The target was an anti-sigma factor antagonist from an Actinomycetes bacterium.

Target sequence: MNVPGTEPLSLTATRTDERTHLVTVVGDVDLATAARLAEYLDQFEDRNVVVDLSSVWFLDSSGIQALLAAHRRIERRGGVLTIRGATPIVQKVLRVTGLDQVLSLEGHD

Starting nanobody, numbered sequentially along its chain: EVQLVESGGGLVQAGESLRLSCAASGSIADALLAGWYRQPPGKQREGVAAIFDDELIHYAESVKGRFAISKANAKNTVYLQMNSLRPEDTAVYYCKVYRGGRSYWGQGTQVTVSS

Predicted structure:
Amino acid sequence: MNVPGTEPLSLTATRTDERTHLVTVVGDVDLATAARLAEYLDQFEDRNVVVDLSSVWFLDSSGIQALLAAHRRIERRGGVLTIRGATPIVQKVLRVTGLDQVLSLEGHD
Amino acid sequence: EVQLVESGGGLVQAGESLRLSCAASGSIADALLAGWYRQPPGKQREGVAAIFDDELIHYAESVKGRFAISKANAKNTVYLQMNSLRPEDTAVYYCKVYRGGRSYWGQGTQVTVSS
Repeated sequence: MNVPGTEPLSLTATRTDERTHLVTVVGDVDLATAARLAEYLDQFEDRNVVVDLSSVWFLDSSGIQALLAAHRRIERRGGVLTIRGATPIVQKVLRVTGLDQVLSLEGHD
Repeated sequence: EVQLVESGGGLVQAGESLRLSCAASGSIADALLAGWYRQPPGKQREGVAAIFDDELIHYAESVKGRFAISKANAKNTVYLQMNSLRPEDTAVYYCKVYRGGRSYWGQGTQVTVSS
């Protein structure tokens, strides 16, 4: 099978204060990896979550769905999901899909 | 529904240039993104350069100023001009097109840069 390389995804989390976790995502978020991101974010449903996308080169519609689902779950439990560090590629995808109007984006100087 | 074929790879000396081509079997004019990834030996695949439907371009920091991406929509072809090549640029280079919510990948072309 001549499918280009395995779609790697690295996910880590650190607590930044009593109710906030910083989740660092490394790698593309696509059909091969989006479920892993969604499942990982599930563990923080009752907390504020900052998702650092600065090491994400590309994020497709599957990734969009994973972030939106996590956003909804976290908000139902009184938390906030915030996106940090989206690269120009990821920002373009968020804008085209309208998710930049739905998610909290940490882009202030 | 889009097939991609890369060409132009090979063995070169450090400091030399190569031009990669990616021929698409269908239109790439309305693809949200076309771009290049690479997989160095023993490492995970990484993004190199991307060009969007509105001609905005983004490069990985490691290649900025040395590589140039372009596309010729009339030829359904994406190019990567690689100048000032270094041994760490050694990798299999893959073309990607993101169109209609789907990613399409080429089979890759080997680039080897010897010191």

All structures and outcomes described here were predicted by computation, and none was measured in the laboratory.

## Round 1: position 33

The first replacement was tyrosine in place of the binder's Leu33, a CDR1 residue resting against the target's Phe58. It was predicted to leave the nanobody a weaker binder. Tyrosine kept that contact and hydrogen-bonded to the target's Trp57, but the binder's Tyr98 lost a hydrogen bond to the backbone of target Ser61, which may have outweighed the gain. Leucine stayed.

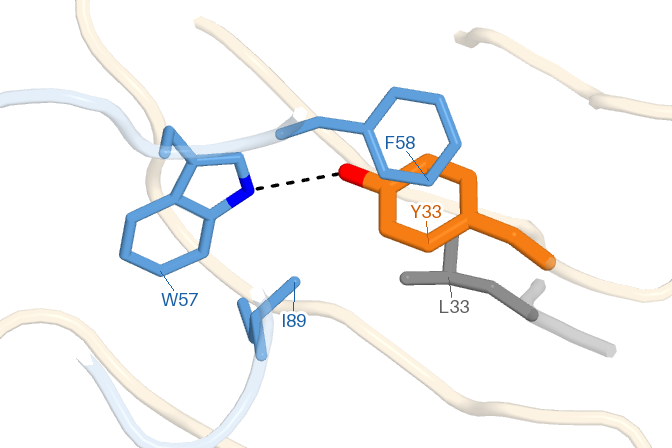
Tyrosine (orange) in place of Leu33 (gray), with the target's Trp57, Phe58 and Ile89 in blue. Throughout, dashed lines are the polar contacts of just the one model drawn; only those that persist from model to model count as bonds in the text.

## Round 2: position 59

Tryptophan went in place of Tyr59, a CDR2 residue that only grazed the target's Trp57. The replacement was judged likely to benefit binding, and the variant became the working design. Tryptophan made just as little contact, but the nanobody shifted, bringing its Leu32 against target Phe58 and its Ala50 against Trp57 while giving up a salt bridge to Glu7. Any benefit was probably indirect.

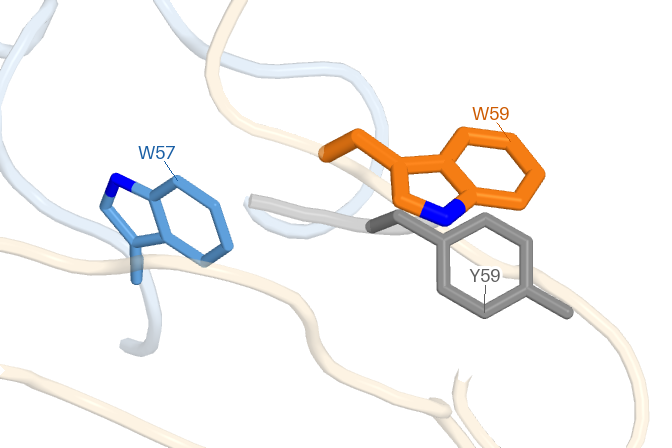
Tryptophan in place of Tyr59, with the target's Trp57.

## Round 3: position 52

Valine was tried in place of Phe52, which reached from CDR2 to the target's Phe58 and to Ile89, Lys92 and Val93 on a target helix. Set against the working design, the variant was a weaker predicted binder and was dropped. The pose moved, and valine touched only Ile89 and Lys92. It was probably too short to span this largely hydrophobic patch.

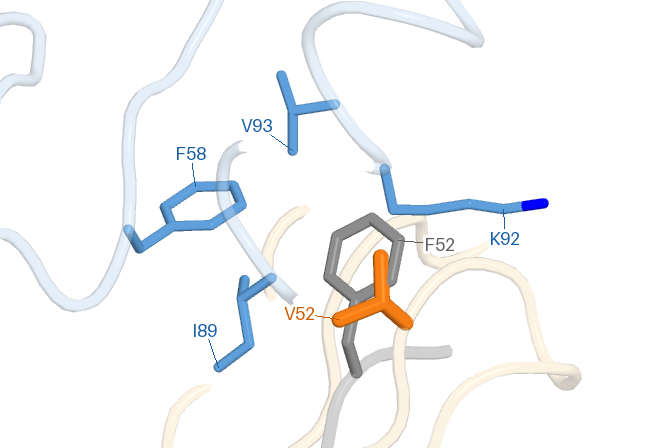
Valine in place of Phe52, with the target's Phe58, Ile89, Lys92 and Val93.

## Round 4: position 103

Phenylalanine went in place of Ser103, a CDR3 residue hydrogen-bonded to the target's Asp30. Binding was expected to be far weaker than the working design's, so serine remained. The ring lay against target Asp30 and Phe58 but could not supply the hydrogen bond. Covering a carboxylate with a nonpolar group, without giving it a new partner, was a plausible cost.

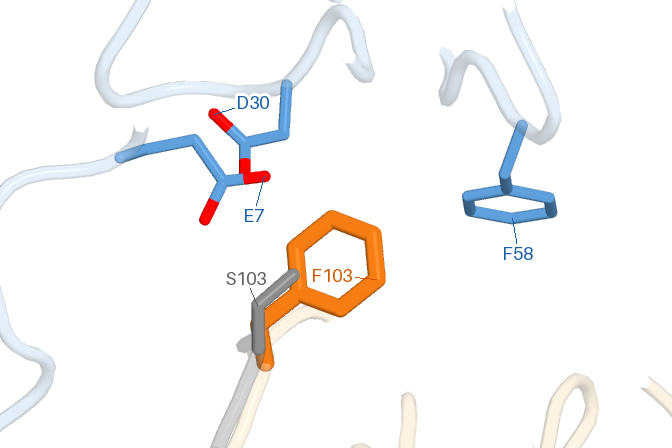
Phenylalanine in place of Ser103, with the target's Glu7, Asp30 and Phe58.

## Round 5: positions 52 and 96

This round put isoleucine in place of Phe52 and asparagine in place of Lys96. The phenylalanine had joined the target's Phe58 to its helix, and the CDR3 lysine had formed a salt bridge with target Asp28. The modelled grip loosened, and neither replacement was kept. In a shifted pose, isoleucine touched Pro88, Ile89 and Lys92 but missed Phe58 and Val93, while asparagine found no lasting partner. Either loss could have been responsible.

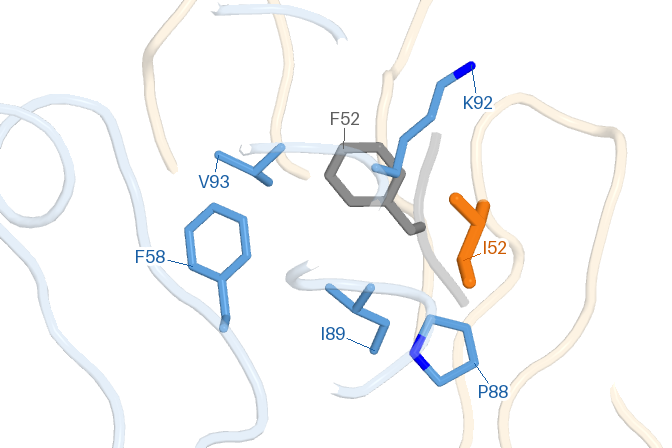
Isoleucine in place of Phe52, with the target's Phe58, Pro88, Ile89, Lys92 and Val93.

## Round 6: positions 58 and 103

Arginine went in place of both His58 and Ser103. The binder's His58, in CDR2, had nestled against target Trp57, Thr87, Pro88 and Ile89, while the serine bonded to Asp30. According to the prediction, the pair made the binder much worse at holding the target, and it was discarded. No reliable arrangement of the complex emerged. Long, charged side chains may have fitted poorly, but the two effects could not be separated.

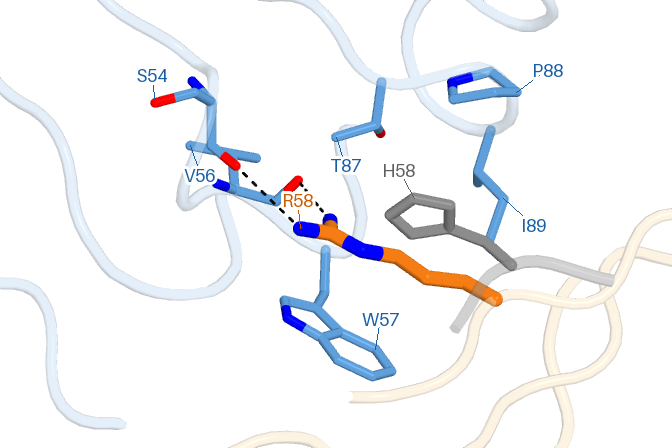
Arginine in place of His58, with the target's Trp57, Thr87, Pro88 and Ile89.

## Round 7: positions 33 and 96

Serine in place of Leu33, which touched the target's Phe58, was combined with tryptophan in place of Lys96, the partner of target Asp28. Together they left the nanobody a far weaker predicted binder, and the working design stood. The variant could not be placed on the target with any certainty. Giving up a hydrophobic side chain and a positive charge at once may have undermined two anchors.

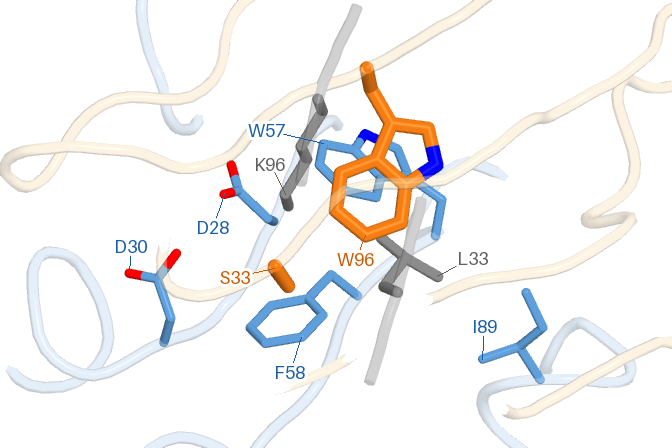
Serine in place of Leu33 and tryptophan in place of Lys96, with the target's Asp28, Asp30, Trp57, Phe58 and Ile89.

## Round 8: position 52

Tyrosine was tried in place of Phe52, whose ring met the target's Phe58, Ile89, Lys92 and Val93. The replacement was predicted to be beneficial for binding and joined Trp59 in the working design. Tyrosine touched the same residues, so the contacts did not explain the gain. Its similar shape presumably preserved the reach that valine had lacked.

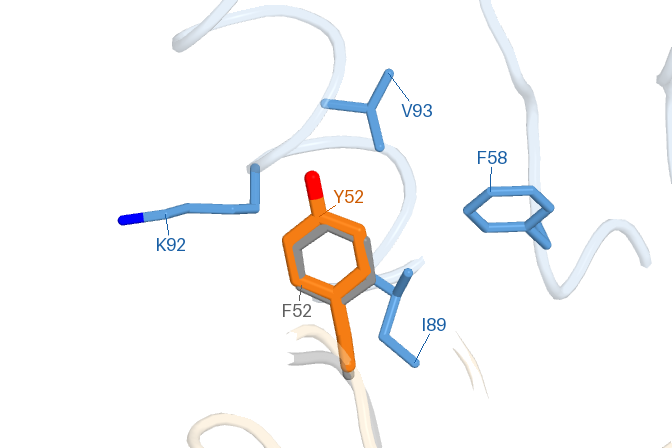
Tyrosine in place of Phe52, with the target's Phe58, Ile89, Lys92 and Val93.

## Round 9: position 104

Serine went in place of Tyr104, a CDR3 residue with no persistent hold on the target. Compared with the working design, the variant was predicted to be a roughly equivalent binder, and tyrosine was retained. Serine made no lasting contact either, suggesting that this side chain contributed little to the interface.

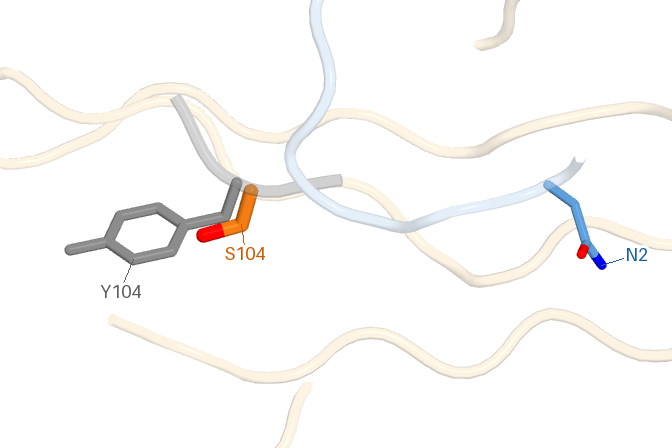
Serine in place of Tyr104, with the target's Asn2.

## Round 10: positions 33 and 59

Arginine in place of Leu33 came with tyrosine in place of Trp59. The leucine now touched the target's Phe58 and Ile89, while the tryptophan skimmed Trp57. The expected binding fell far below the working design's, and the pair was set aside. The modelled pose was too uncertain to interpret. A charge among hydrophobic neighbors was a reasonable suspect, although arginine was not tested alone.

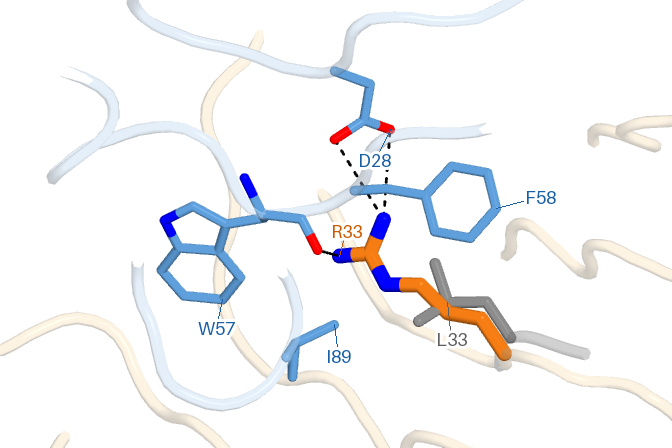
Arginine in place of Leu33, with the target's Asp28, Trp57, Phe58 and Ile89.

## Round 11: positions 33 and 59

Tyrosine went in place of both Leu33, beside the target's Phe58 and Ile89, and Trp59, at the edge of target Trp57. The predicted grip tightened, and both replacements entered the working design. Tyr33 spanned Trp57, Phe58 and Ile89, plausibly filling that hydrophobic surface more fully, while Tyr59 remained peripheral.

This variant differed from that of round 10 only at position 33, where tyrosine was clearly preferred to arginine. It differed from that of round 1 only by having Tyr52, so the value of Tyr33 appeared to depend on the residue at position 52.

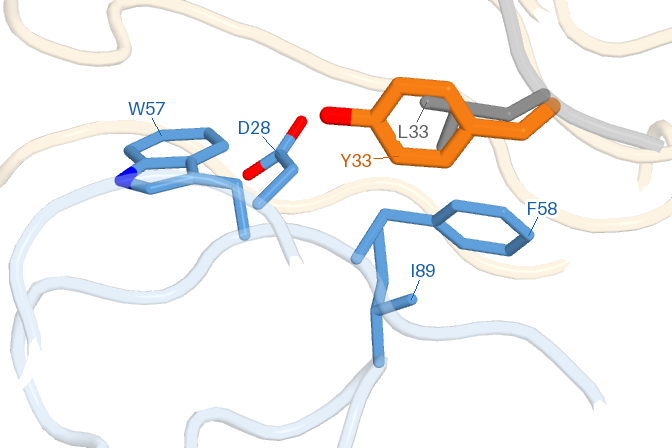
Tyrosine in place of Leu33, with the target's Asp28, Trp57, Phe58 and Ile89.

## Round 12: position 98

Isoleucine was tried in place of Tyr98, a CDR3 residue that lay against the target's Phe58 and Asp60 and hydrogen-bonded to the latter. In the prediction, this made the binder worse at holding the target, so tyrosine stayed. Isoleucine kept only Phe58, and the binder's Tyr33 lost touch with target Ile89. The site seemed to need both a nonpolar surface and a polar tip.

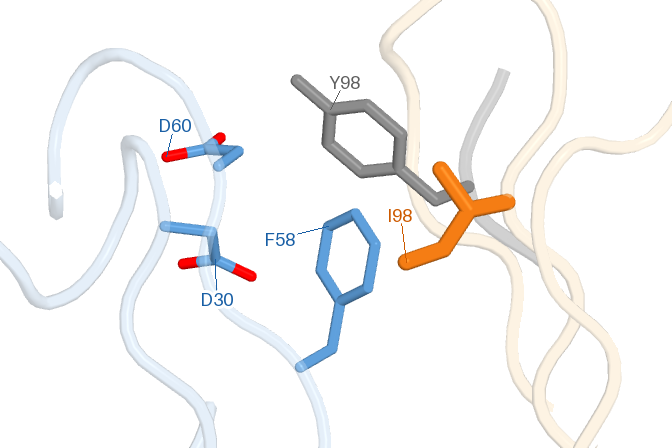
Isoleucine in place of Tyr98, with the target's Asp30, Phe58 and Asp60.

## Round 13: position 52

Leucine went in place of Tyr52, which covered the target's Phe58, Ile89, Lys92 and Val93. It was predicted to leave the nanobody about as good a binder, and the working design kept tyrosine. Leucine reached the same residues. Spanning the patch therefore seemed more important here than having an aromatic ring or a hydroxyl.

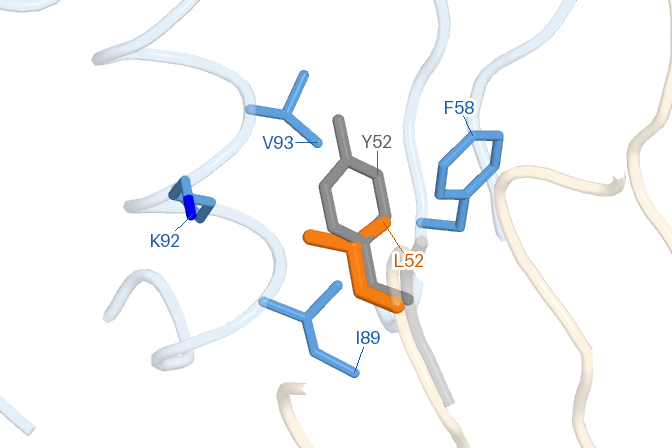
Leucine in place of Tyr52, with the target's Phe58, Ile89, Lys92 and Val93.

## Round 14: position 33

Valine went in place of Tyr33, which rested against the target's Trp57, Phe58 and Ile89. The replacement was predicted to be highly detrimental to binding and was not adopted. Valine touched only Phe58. Hydrophobicity alone was apparently insufficient when the side chain was too small to reach the other two residues.

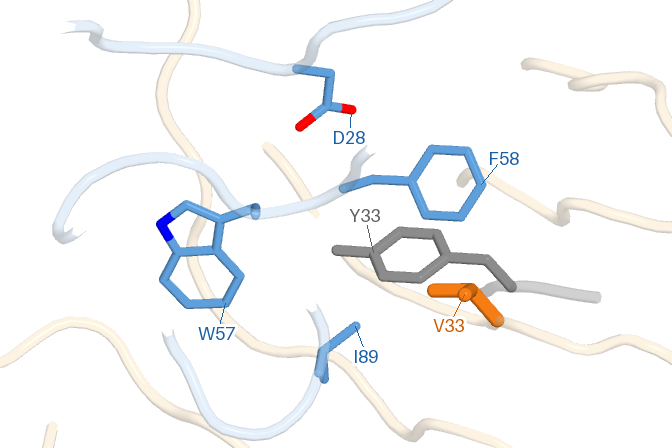
Valine in place of Tyr33, with the target's Asp28, Trp57, Phe58 and Ile89.

## Round 15: position 103

Valine was tried in place of Ser103, the hydrogen-bond partner of the target's Asp30. Next to the working design, this variant was computed to be a weaker binder, and serine was kept. Valine touched Asp30 without bonding to it, and the binder's Tyr98 lost its hydrogen bond to target Asp60. As with phenylalanine, a nonpolar group seemed ill suited to this acidic spot.

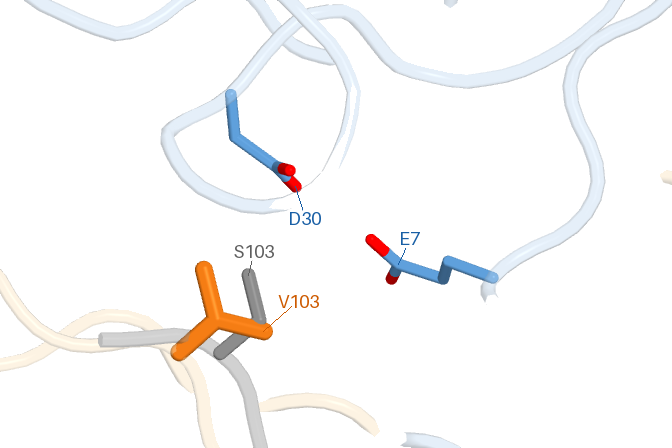
Valine in place of Ser103, with the target's Glu7 and Asp30.

## Round 16: positions 34 and 52

Proline in place of Ala34 was paired with phenylalanine in place of Tyr52. The CDR1 alanine had no regular target contact, whereas the tyrosine met target Phe58, Ile89, Lys92 and Val93. Binding was expected to be much weaker than the working design's, and both were rejected. No dependable pose was found. The same sequence without proline had yielded one in round 1, suggesting that proline distorted the backbone next to Tyr33.

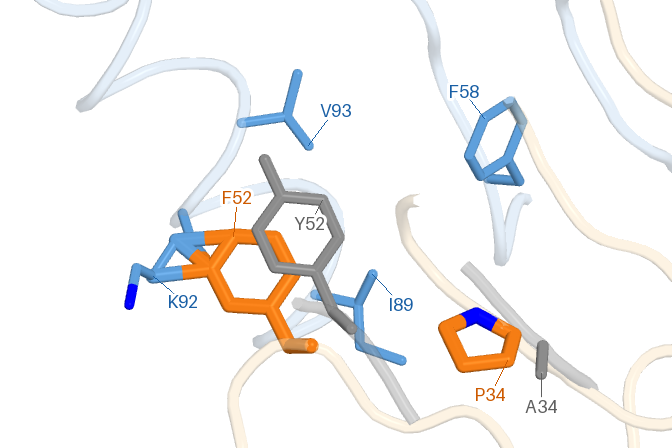
Proline in place of Ala34 and phenylalanine in place of Tyr52, with the target's Phe58, Ile89, Lys92 and Val93.

## Round 17: position 52

Tryptophan went in place of Tyr52, between the target's Phe58 and the helix residues Ile89, Lys92 and Val93. The computed grip loosened sharply, so tyrosine remained. Tryptophan kept those partners, but the binder's Leu32, Tyr37 and Leu56 lost contact with target Phe58, Trp57 and Lys92, respectively. The larger ring may have propped the two surfaces apart.

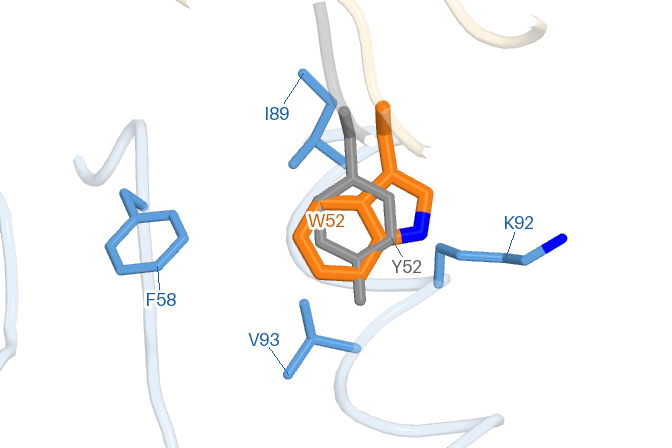
Tryptophan in place of Tyr52, with the target's Phe58, Ile89, Lys92 and Val93.

## Round 18: positions 50 and 58

Threonine went in place of Ala50, and tyrosine in place of His58. Both original CDR2 residues touched the target's Trp57, and the histidine also met Thr87, Pro88 and Ile89. The prediction was that the pair made the binder far worse at holding the target, and neither was carried forward. Both new side chains kept the old partners, so the contacts offered little explanation. Crowding around Trp57 by either or both was possible.

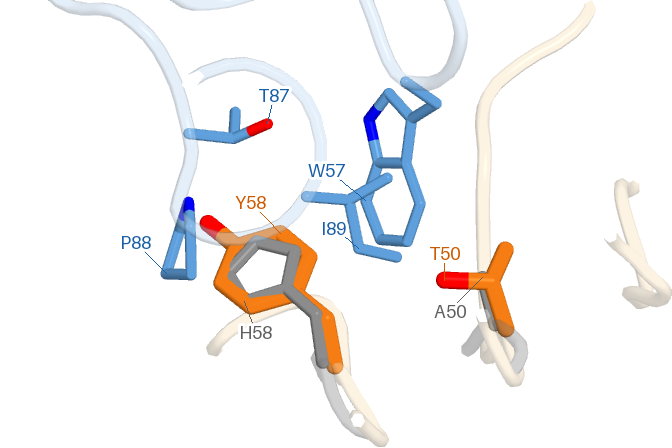
Threonine in place of Ala50 and tyrosine in place of His58, with the target's Trp57, Thr87, Pro88 and Ile89.

## The resulting design

The best design overall came from round 11. It carried tyrosine in place of Leu33 and of Phe52, with position 59 back at its original tyrosine. It was predicted to bind far better than the starting nanobody, through a confidently modelled interface.

Final sequence: EVQLVESGGGLVQAGESLRLSCAASGSIADALYAGWYRQPPGKQREGVAAIYDDELIHYAESVKGRFAISKANAKNTVYLQMNSLRPEDTAVYYCKVYRGGRSYWGQGTQVTVSS

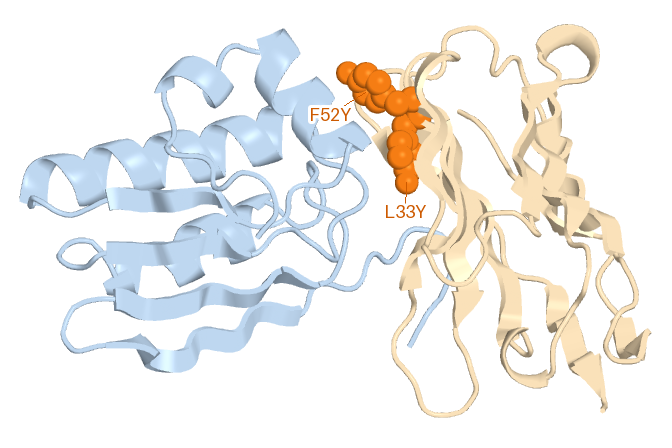
The final complex, with the target in pale blue, the binder in pale orange and the side chains that differ from the start as orange spheres.

## What the predictions favored

The predictions favored close coverage of the target's Trp57 and Phe58 and the neighboring helix from Pro88 to Val93. Binder position 33 did best with tyrosine when Tyr52 accompanied it. Position 52 called for a medium-sized, largely hydrophobic side chain, with tyrosine and leucine about equal, valine apparently too short and tryptophan too bulky. Ala50 and His58 completed this surface, and both variants that enlarged residues there fared badly, though each held two replacements.

The target's acidic loop residues favored polar partners. In the final model, the binder's Tyr37 hydrogen-bonded to Asp28, Ser103 to Asp30 and Tyr98 to Asp60, while Lys96 formed salt bridges with Glu7, Asp28 and Asp30. Position 104 seemed to matter little. The predictions argued against nonpolar replacements at 98 or 103, valine or arginine at 33, proline at 34 and, less certainly, giving up the lysine at 96.